# Designing a minibinder against a LuxR family transcriptional regulator

The target is a bacterial LuxR family transcriptional regulator, possibly a single domain of it.

Target sequence: MVRNNKEIKLTDREKQVLSLLIDGYSNEEAADLLTLSRRTIEAHRSRIMLKTDMHDLPSLVKYGIKTGLTSVDSHRTHDQDDQVSA

Starting binder sequence: SEEFYKDWKAEDLQEFIEDLVSSLVKQQPGSYATLAKDENGNWKVVPEYAPKLAEEIRKEQKKITKKLLKKMSKKELIKYADNALEFLDNQ

The predicted pose of the binder on its target:
């Protein structure tokens, strides 16, 4: 469900976590990037799903694109650096 | 609630709460957060407004918060986390 009729208020941390989640980072990778425990990432994810009422990744991705947290072509940056072409 | 945190270590709760407190101070410029007990003995987040001194107070409160969280029981930590979350959600 991607809507702006409700005022969904995510904290700045929740926005960070959501952005990493929809860009394909695992909980462990997000925890390492933000210097938080994996448990803290899990709690923020749970809060995001509660606030947005979106419990599946495709819905969260659509939300992130609509709100500008990510784009259709977004992906993890270090996965993009594996090219070996001339 | 207590069921969500059932399998958490106290240290994980302490780190989560530190992150919540950090978020509170960032969302309210000129403010800082303190820990206080309510009339029922439960720890809660109490925002304070001191725009000229807030940054220095935040540094000192961060140190005090870490020490206090280490002395709390798991039940106290859970109630504090719930209080901090409620406060963040109402900002």
């Amino acid at each position: 469900m991607v809507r702006n009729n409700k005022e969904i208020k995510l904290t700045d941390r929740e926005k960070q976590v959501l952005s990493l989640l929809i860009d394909g980072y695992s909980n462990e990778e997000a925890a390492d990037l933000l210097t938080l425990s994996r448990r803290t990432i899990e709690a923020h994810r749970s809060r995001i799903m509660l606030k947005t009422d979106m419990h599946d990744l495709p819905s969260l991705v659509k939300y992130g694109i609509k709100t500008g947290l990510t784009s259709v072509d977004s992906h993890r940056t270090h996965d993009q650096d594996d090219q070996v072409s001339a | 609630s207590e069921e969500f945190y059932k399998d958490w270590k106290a240290e994980d709760l302490q780190e989560f709460i530190e992150d919540l407190v950090s978020s509170l101070v960032k969302q309210q410029p000129g403010s800082y957060a303190t820990l206080a007990k309510d009339e029922n003995g439960n720890w809660k987040v109490v925002p304070e407004y001191a725009p000229k001194l807030a940054e220095e107070i935040r540094k000192e409160q961060k140190k005090i918060t870490k020490k206090l969280l280490k002395k709390m029981s798991k039940k106290e930590l859970i109630k504090y986390a719930d209080n901090a979350l409620e406060f963040l959600d109402n900002q």

All structures and binding effects described here come from prediction rather than measurement.

## Facing the target's Arg39 and Arg13

The first candidate changes the binder's Trp8 to Phe, in a loop where the tryptophan rests against the target's Arg39 and Ala43. Does this compromise predicted binding relative to the incumbent, the best design so far? Yes, it does, and the starting design stays. The candidate has no reliable placement on the target. A smaller ring may cover this patch less well in these surroundings, but that is a guess.

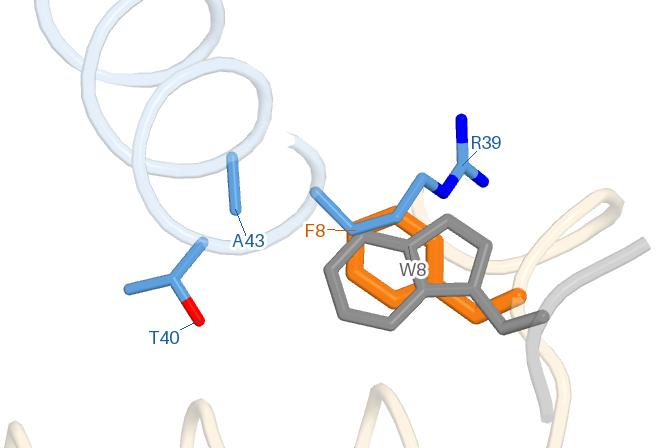
Trp8 to Phe beside the target's Arg39, Thr40 and Ala43, with the old side chain gray, the new one orange and target residues blue. Here and below, any dashes link polar atoms that lie close in one sampled model; the text follows the consensus of the predictions, so the two can differ.

In helix 2, the binder's Asp19 forms a salt bridge with the target's Arg13, hydrogen-bonds to His44 and touches Leu36 and Thr40. Could Asp19 to Phe weaken the interaction? Yes, it is predicted to weaken it greatly, leaving no convincing bound arrangement. The likely reason is that a bulky, nonpolar ring can supply neither the charge nor the hydrogen bond.

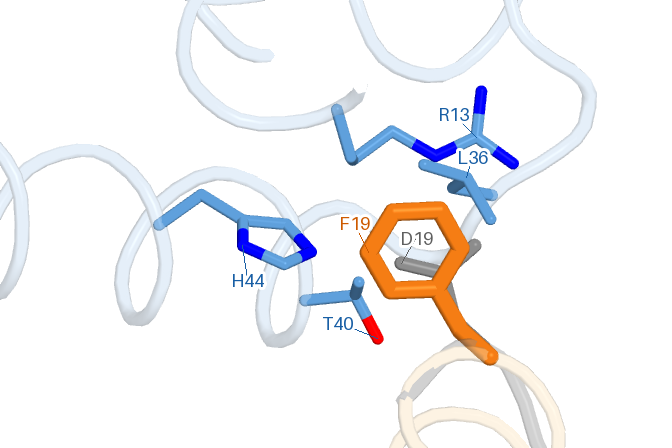
Asp19 to Phe among the target's Arg13, Leu36, Thr40 and His44.

The next candidate pairs Trp8 to Arg with Leu20 to Trp. The binder's Trp8 lies on the target's Arg39 and Ala43, while its Leu20, in helix 2, only grazes His44. Is the binder expected to attach better than before? No, far less well, and its position becomes uncertain. The new arginine may repel the target's Arg39, or the tryptophan may crowd the helix, but the effects cannot be separated.

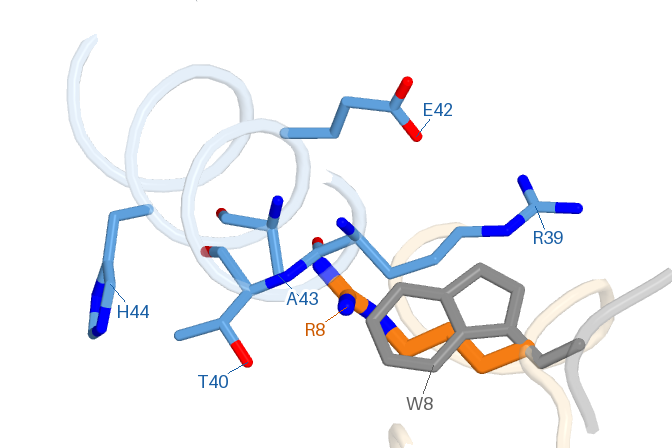
Trp8 to Arg near the target's Arg39, Glu42 and Ala43.

## The binder's tail and the target's Arg47 and Lys51

Now come Glu15 to Lys, Leu88 to Lys and Asp89 to Ala. The binder's Glu15, in helix 2, brushes the target's Ser37 and Thr40. In helix 4, its Leu88 touches the target's Thr11, and its Asp89 forms salt bridges with Arg47 and Lys51 while sitting near the like-charged Glu14. Any predicted binding penalty? Yes, a heavy one, with no dependable docking. Removing acids and adding lysines probably suits this positively charged surface poorly.

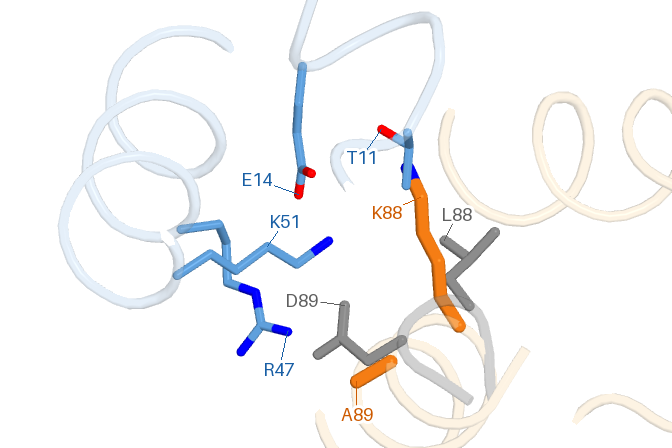
Asp89 to Ala and Leu88 to Lys near the target's Thr11, Glu14, Arg47 and Lys51.

The same binder positions take Glu15 to Ile, Leu88 to Val and Asp89 to Ser, replacing the residues beside the target's Ser37, Thr11 and Arg47–Lys51 pair, respectively. Is it true that candidate and incumbent should bind about equally? It is false: the candidate is predicted to bind far worse, and finds no settled position. No positive residue is added this time, which makes the lost charge of Asp89 a shared suspect, though not an isolated cause.

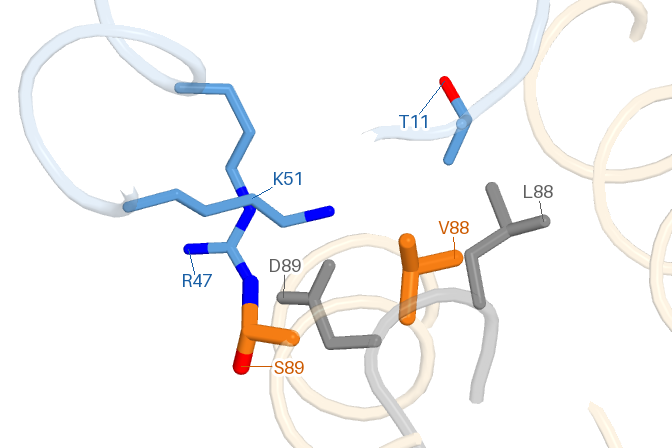
Asp89 to Ser and Leu88 to Val beside the target's Thr11, Arg47 and Lys51.

## Helix 2 and its neighbors

This candidate combines Trp8 to Phe, Ala10 to Pro and Phe16 to Tyr. The binder's Trp8 covers the target's Arg39 and Ala43. In helix 2, its Ala10 makes no lasting contact, and its Phe16 lies across the target's Thr40, Ala43 and His44. Would the combination help or hurt? It is predicted to hurt, and the complex is poorly defined. Trp8 to Phe already loses alone in this background, so the result says little about the proline or tyrosine.

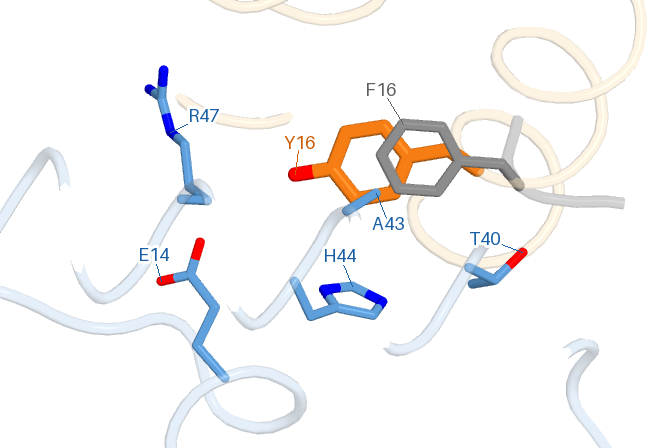
Phe16 to Tyr near the target's Thr40, Ala43, His44 and Arg47.

The binder's Gln14, also in helix 2, has no persistent contact with the target. Does Gln14 to Ile compromise predicted binding? No, it improves it, and this candidate becomes the incumbent. The isoleucine makes no steady contact either, but the binder's Asp12 gains a salt bridge with the target's Arg39. The benefit seems indirect, perhaps because a hydrophobic side chain helps seat the helix within the binder.

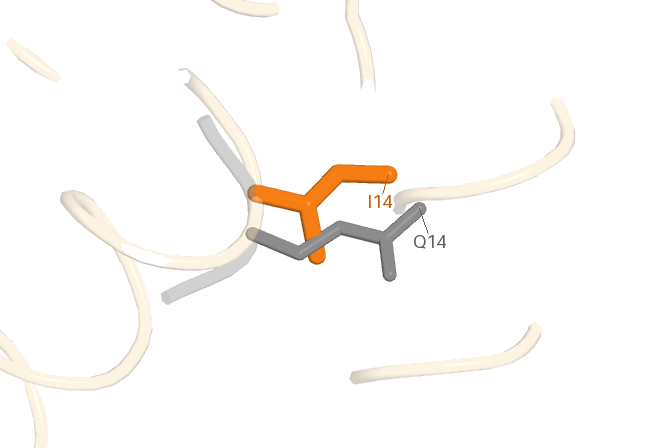
Gln14 to Ile, with no target residue close enough to be drawn.

Next are Phe4 to Ala and Asp12 to Glu. The binder's Phe4, in helix 1, leans on the target's Ala43 and Ser46, while its Asp12, in helix 2, holds that salt bridge with Arg39. Could these mutations weaken the interaction? Yes, the prediction is much weaker binding, without a trustworthy placement. Glutamate keeps the charge, so losing the ring is the more obvious suspect, although the longer acid might also fit badly.

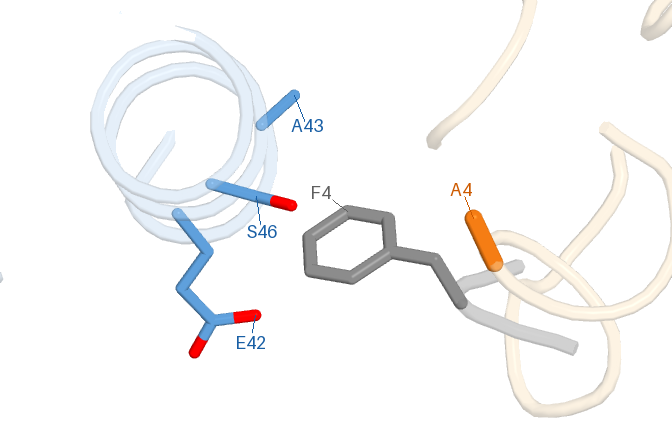
Phe4 to Ala beside the target's Glu42, Ala43 and Ser46.

Another candidate joins Asp12 to Pro with Asp89 to Glu. The binder's Asp12 pairs with the target's Arg39, and its Asp89 with Arg47 and Lys51. Should the binder now attach better? No, it is modelled to attach far less well, in no clear orientation. Proline removes a charge and may distort helix 2, so this does not reveal whether glutamate alone is tolerated at binder position 89.

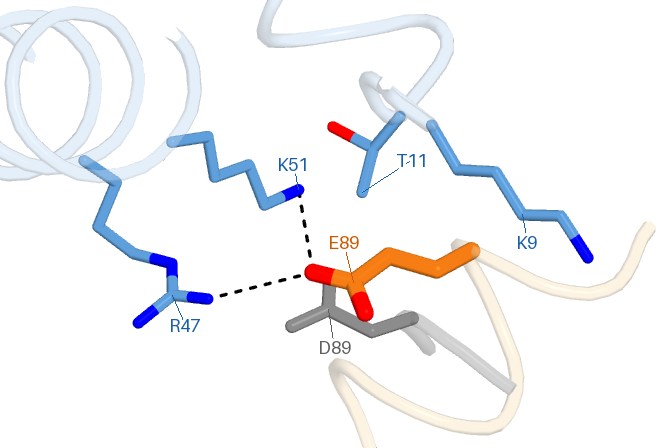
Asp89 to Glu near the target's Lys9, Thr11, Arg47 and Lys51.

Consider Asp7 to Tyr together with Phe16 to Lys. The binder's Asp7, in a loop, makes a backbone hydrogen bond to the target's Arg39, and its Phe16 covers Thr40, Ala43 and His44. Is there a predicted penalty? Yes, a large one, and no credible complex emerges. Lysine gives up a flat surface and brings positive charge near the target's Arg47, a plausible cause, though the tyrosine may contribute.

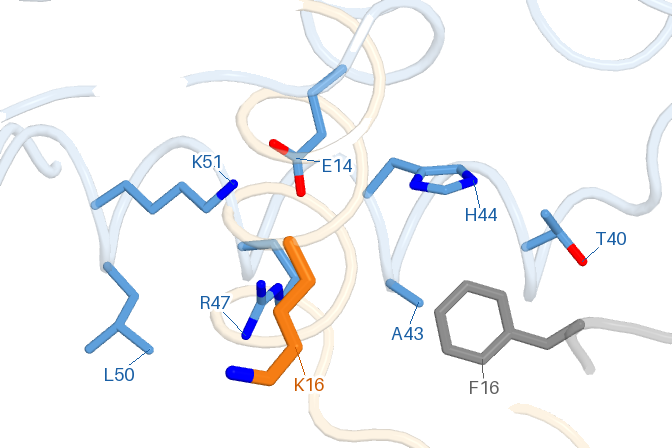
Phe16 to Lys near the target's Thr40, Ala43, His44 and Arg47.

Farther along helix 2 come Ser22 to Asp and Ser23 to Thr. The binder's Ser22 has no regular target contact, and its Ser23 just reaches the target's Arg13. True or false: candidate and incumbent should bind about equally? False; the candidate is predicted to bind better and takes over, keeping Ile14. Its Asp22 forms a salt bridge with the target's Arg13, its Thr23 nestles against that arginine, and its Gln27 gains a hydrogen bond to the backbone of the target's Asp12. Complementary charge and closer packing may both help.

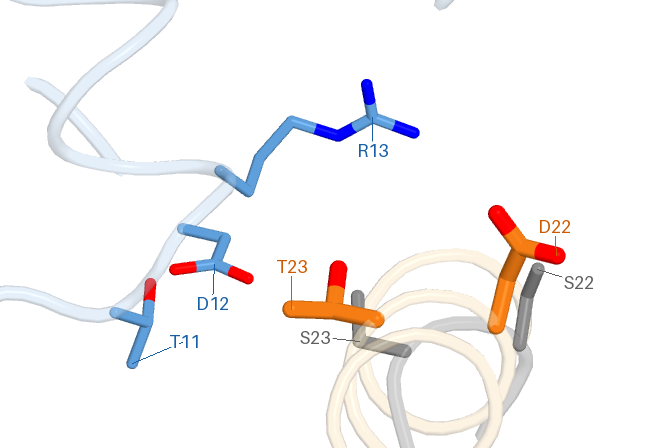
Ser23 to Thr and Ser22 to Asp beside the target's Thr11, Asp12 and Arg13.

## Across the face of the target

The following candidate carries Trp8 to Gln, Leu85 to Tyr and Asp89 to Tyr. The binder's Trp8 sits on the target's Arg39 and Ala43. In helix 4, its Leu85 touches the target's Arg47, and its Asp89 pairs with Arg47 and Lys51. Would this help or hurt? It is expected to hurt badly, and the binder has no assured position. Losing the loop's ring, losing the acid or adding bulk to helix 4 could each be responsible.

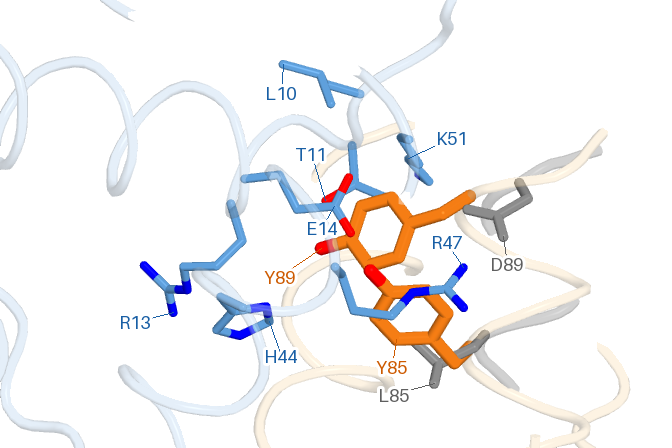
Asp89 to Tyr and Leu85 to Tyr near the target's Glu14, Arg47 and Lys51.

Now take Asp19 to Thr, Gln27 to Glu and Lys75 to Glu. The binder's Asp19 bonds with the target's Arg13 and His44, its Gln27 in helix 2 touches the target's Asp12 and hydrogen-bonds to that residue's backbone, and its Lys75 in helix 4 has no stable contact. Do these compromise predicted binding? Yes, severely, with no well-defined complex. As with phenylalanine earlier, position 19 loses its charge, which is a likely cause, though the other mutations cloud the picture.

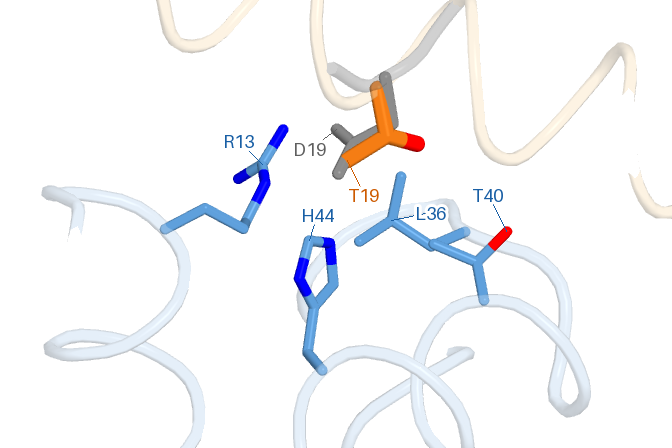
Asp19 to Thr among the target's Arg13, Leu36, Thr40 and His44.

The binder's Phe16 still spans the target's Thr40, Ala43 and His44. Could Phe16 to Ala, on its own, weaken the interaction? Yes, it is predicted to weaken it sharply, and the docking becomes unreliable. Here the cause can be assigned to one position: a methyl group probably leaves empty the space that the ring fills.

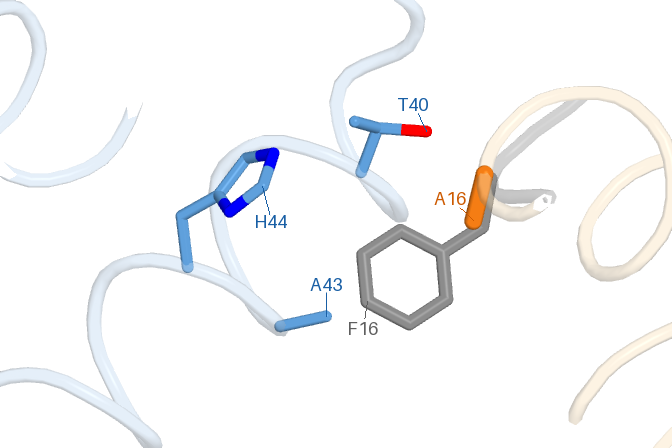
Phe16 to Ala facing the target's Thr40, Ala43 and His44.

The next mutations are Glu15 to Ile, Gln27 to Glu and Asn90 to Leu. The binder's Glu15 skims the target's Ser37 and Thr40, its Gln27 meets the target's Asp12, and its Asn90 in helix 4 makes no consistent contact. Is better attachment predicted? No, the candidate should attach less well. Its Ile15 touches the target's Ser37, and its Leu90 stays clear. Its Glu27 keeps the backbone hydrogen bond and reaches Thr11, but puts negative charge beside the target's Asp12. The binder's Asp12 and Asp22 also lose their salt bridges, so poorer charge matching may outweigh the added packing.

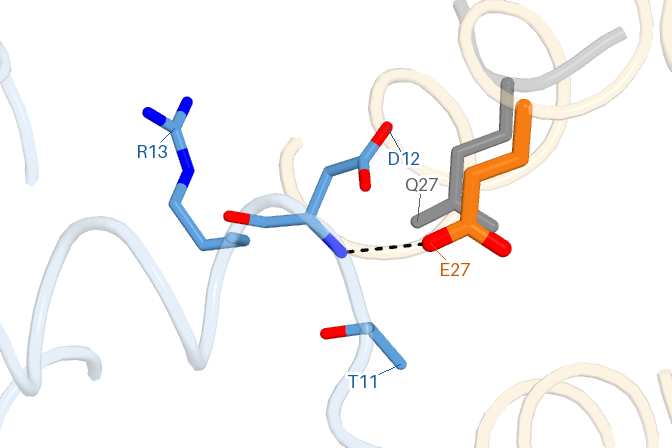
Gln27 to Glu beside the target's Thr11, Asp12 and Arg13.

## The Ala43–His44 patch and the scaffold behind it

This candidate combines Trp8 to Phe, Phe16 to Tyr and Leu85 to Gln. The binder's Trp8 contacts the target's Arg39 and Ala43, its Phe16 contacts Thr40, Ala43 and His44, and its Leu85 contacts Arg47. Any predicted penalty? None; it brings a gain, and all these mutations pass into the new incumbent.

The binder's Phe8 and Gln85 keep their predecessors' partners, and its Tyr16 retains the target's Ala43 and His44. The binder's Phe4 shifts from the target's Ala43 to Arg47, and its Tyr5 gains a hydrogen bond to Arg47. Meanwhile, its Asp7 hydrogen bond and Asp12 salt bridge to the target's Arg39 disappear. Better engagement of Arg47 may explain the gain. Since Phe8 and Tyr16 appear in earlier losing candidates, their value probably depends on context.

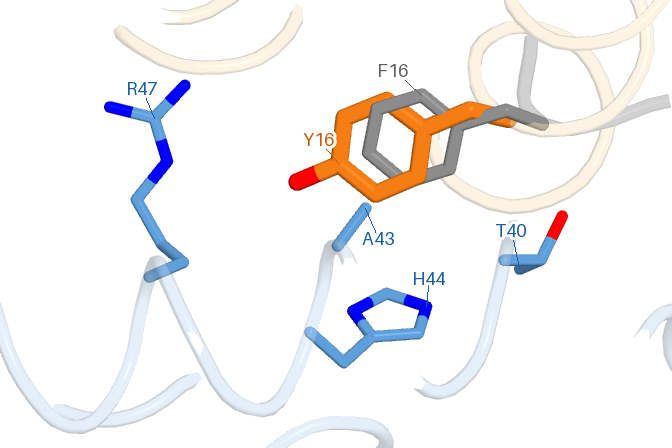
Phe16 to Tyr beside the target's Thr40, Ala43, His44 and Arg47.

The binder's Tyr16 now rests on the target's Ala43 and His44. After Tyr16 to Trp, is it true that predicted binding stays about equal? It is false; the candidate comes out far worse. Yet the tryptophan also reaches the target's Thr40 and Arg47, the binder's Phe4 regains Ala43, and its Glu15 hydrogen-bonds to Thr40 and the backbone of Ser37. However, the binder's Tyr5 loses its bond to the target's Arg47, and its Asp19 leaves Thr40. The larger ring may push neighbors out of place, so more contact need not mean a better fit.

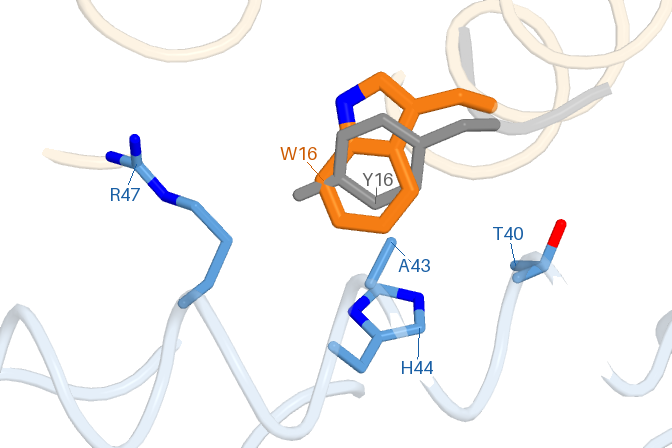
Tyr16 to Trp beside the target's Thr40, Ala43, His44 and Arg47.

The binder's Pro51, in a loop, and Ile64, in helix 3, have no sustained contact with the target. Would Pro51 to Lys with Ile64 to Lys help or hurt? The pair is predicted to hurt greatly, so the incumbent stays. Neither lysine makes steady target contact, and the interface offers no explanation. Replacing a rigid proline and a hydrophobic isoleucine may unsettle the binder's fold.

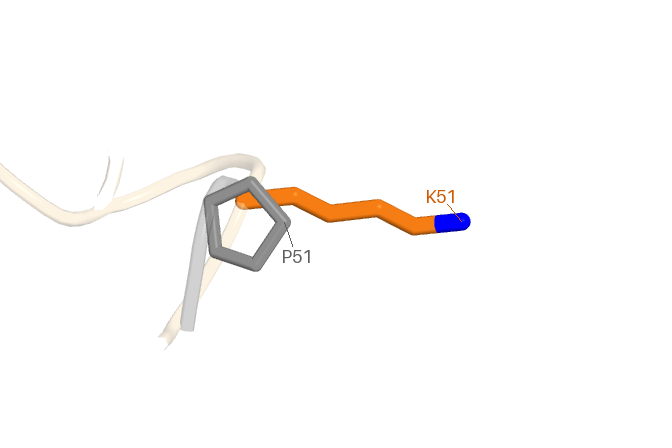
Pro51 to Lys, with no target residue close enough to be drawn.

## What the target wants

The best design carries Trp8 to Phe, Gln14 to Ile, Phe16 to Tyr, Ser22 to Asp, Ser23 to Thr and Leu85 to Gln. It is predicted to bind far better than the start, with a confidently modelled interface.

Final binder sequence: SEEFYKDFKAEDLIEYIEDLVDTLVKQQPGSYATLAKDENGNWKVVPEYAPKLAEEIRKEQKKITKKLLKKMSKKELIKYADNAQEFLDNQ

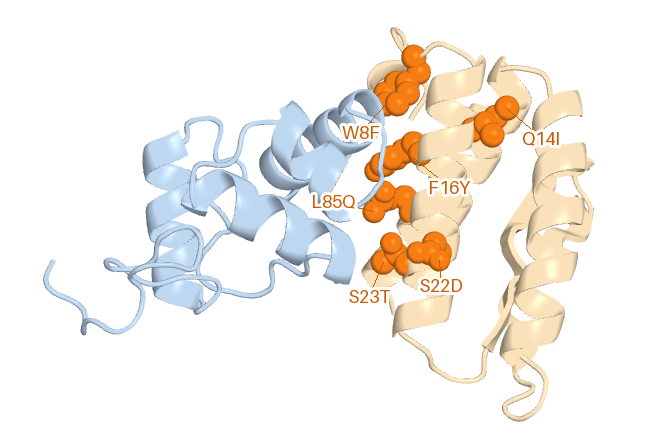
The final complex, with the target pale blue, the binder pale orange and side chains that differ from the start as orange spheres.

The predictions favor aromatic rings along the target helix running from Arg39 to Arg47. The binder's Phe4 meets Ser46 and Arg47, its Phe8 meets Arg39 and Ala43, and its Tyr16 meets Ala43 and His44. Position 16 appears to need a medium-sized ring, since alanine and tryptophan each fare much worse. The binder's Tyr5 and Gln85 add polar side chains around the target's Arg47.

They also favor acids facing the target's positive residues: the binder's Asp19 and Asp22 at Arg13, supported by Thr23, and its Asp89 at Lys51. The evidence is most direct for Asp19, as Asp89 changes only alongside other positions. At the edges, the binder's Glu15 hydrogen-bonds to the target's Ser37, its Leu88 touches Thr11, and its neutral Gln27 suits the target's Asp12.

The predictions argue against removing these acids, stripping away the rings, adding positive charge near the target's arginines or placing an acid beside its Asp12. Residues away from the interface deserve care too: the favored design has Ile14 and keeps Pro51 and Ile64, which may support the binder's shape.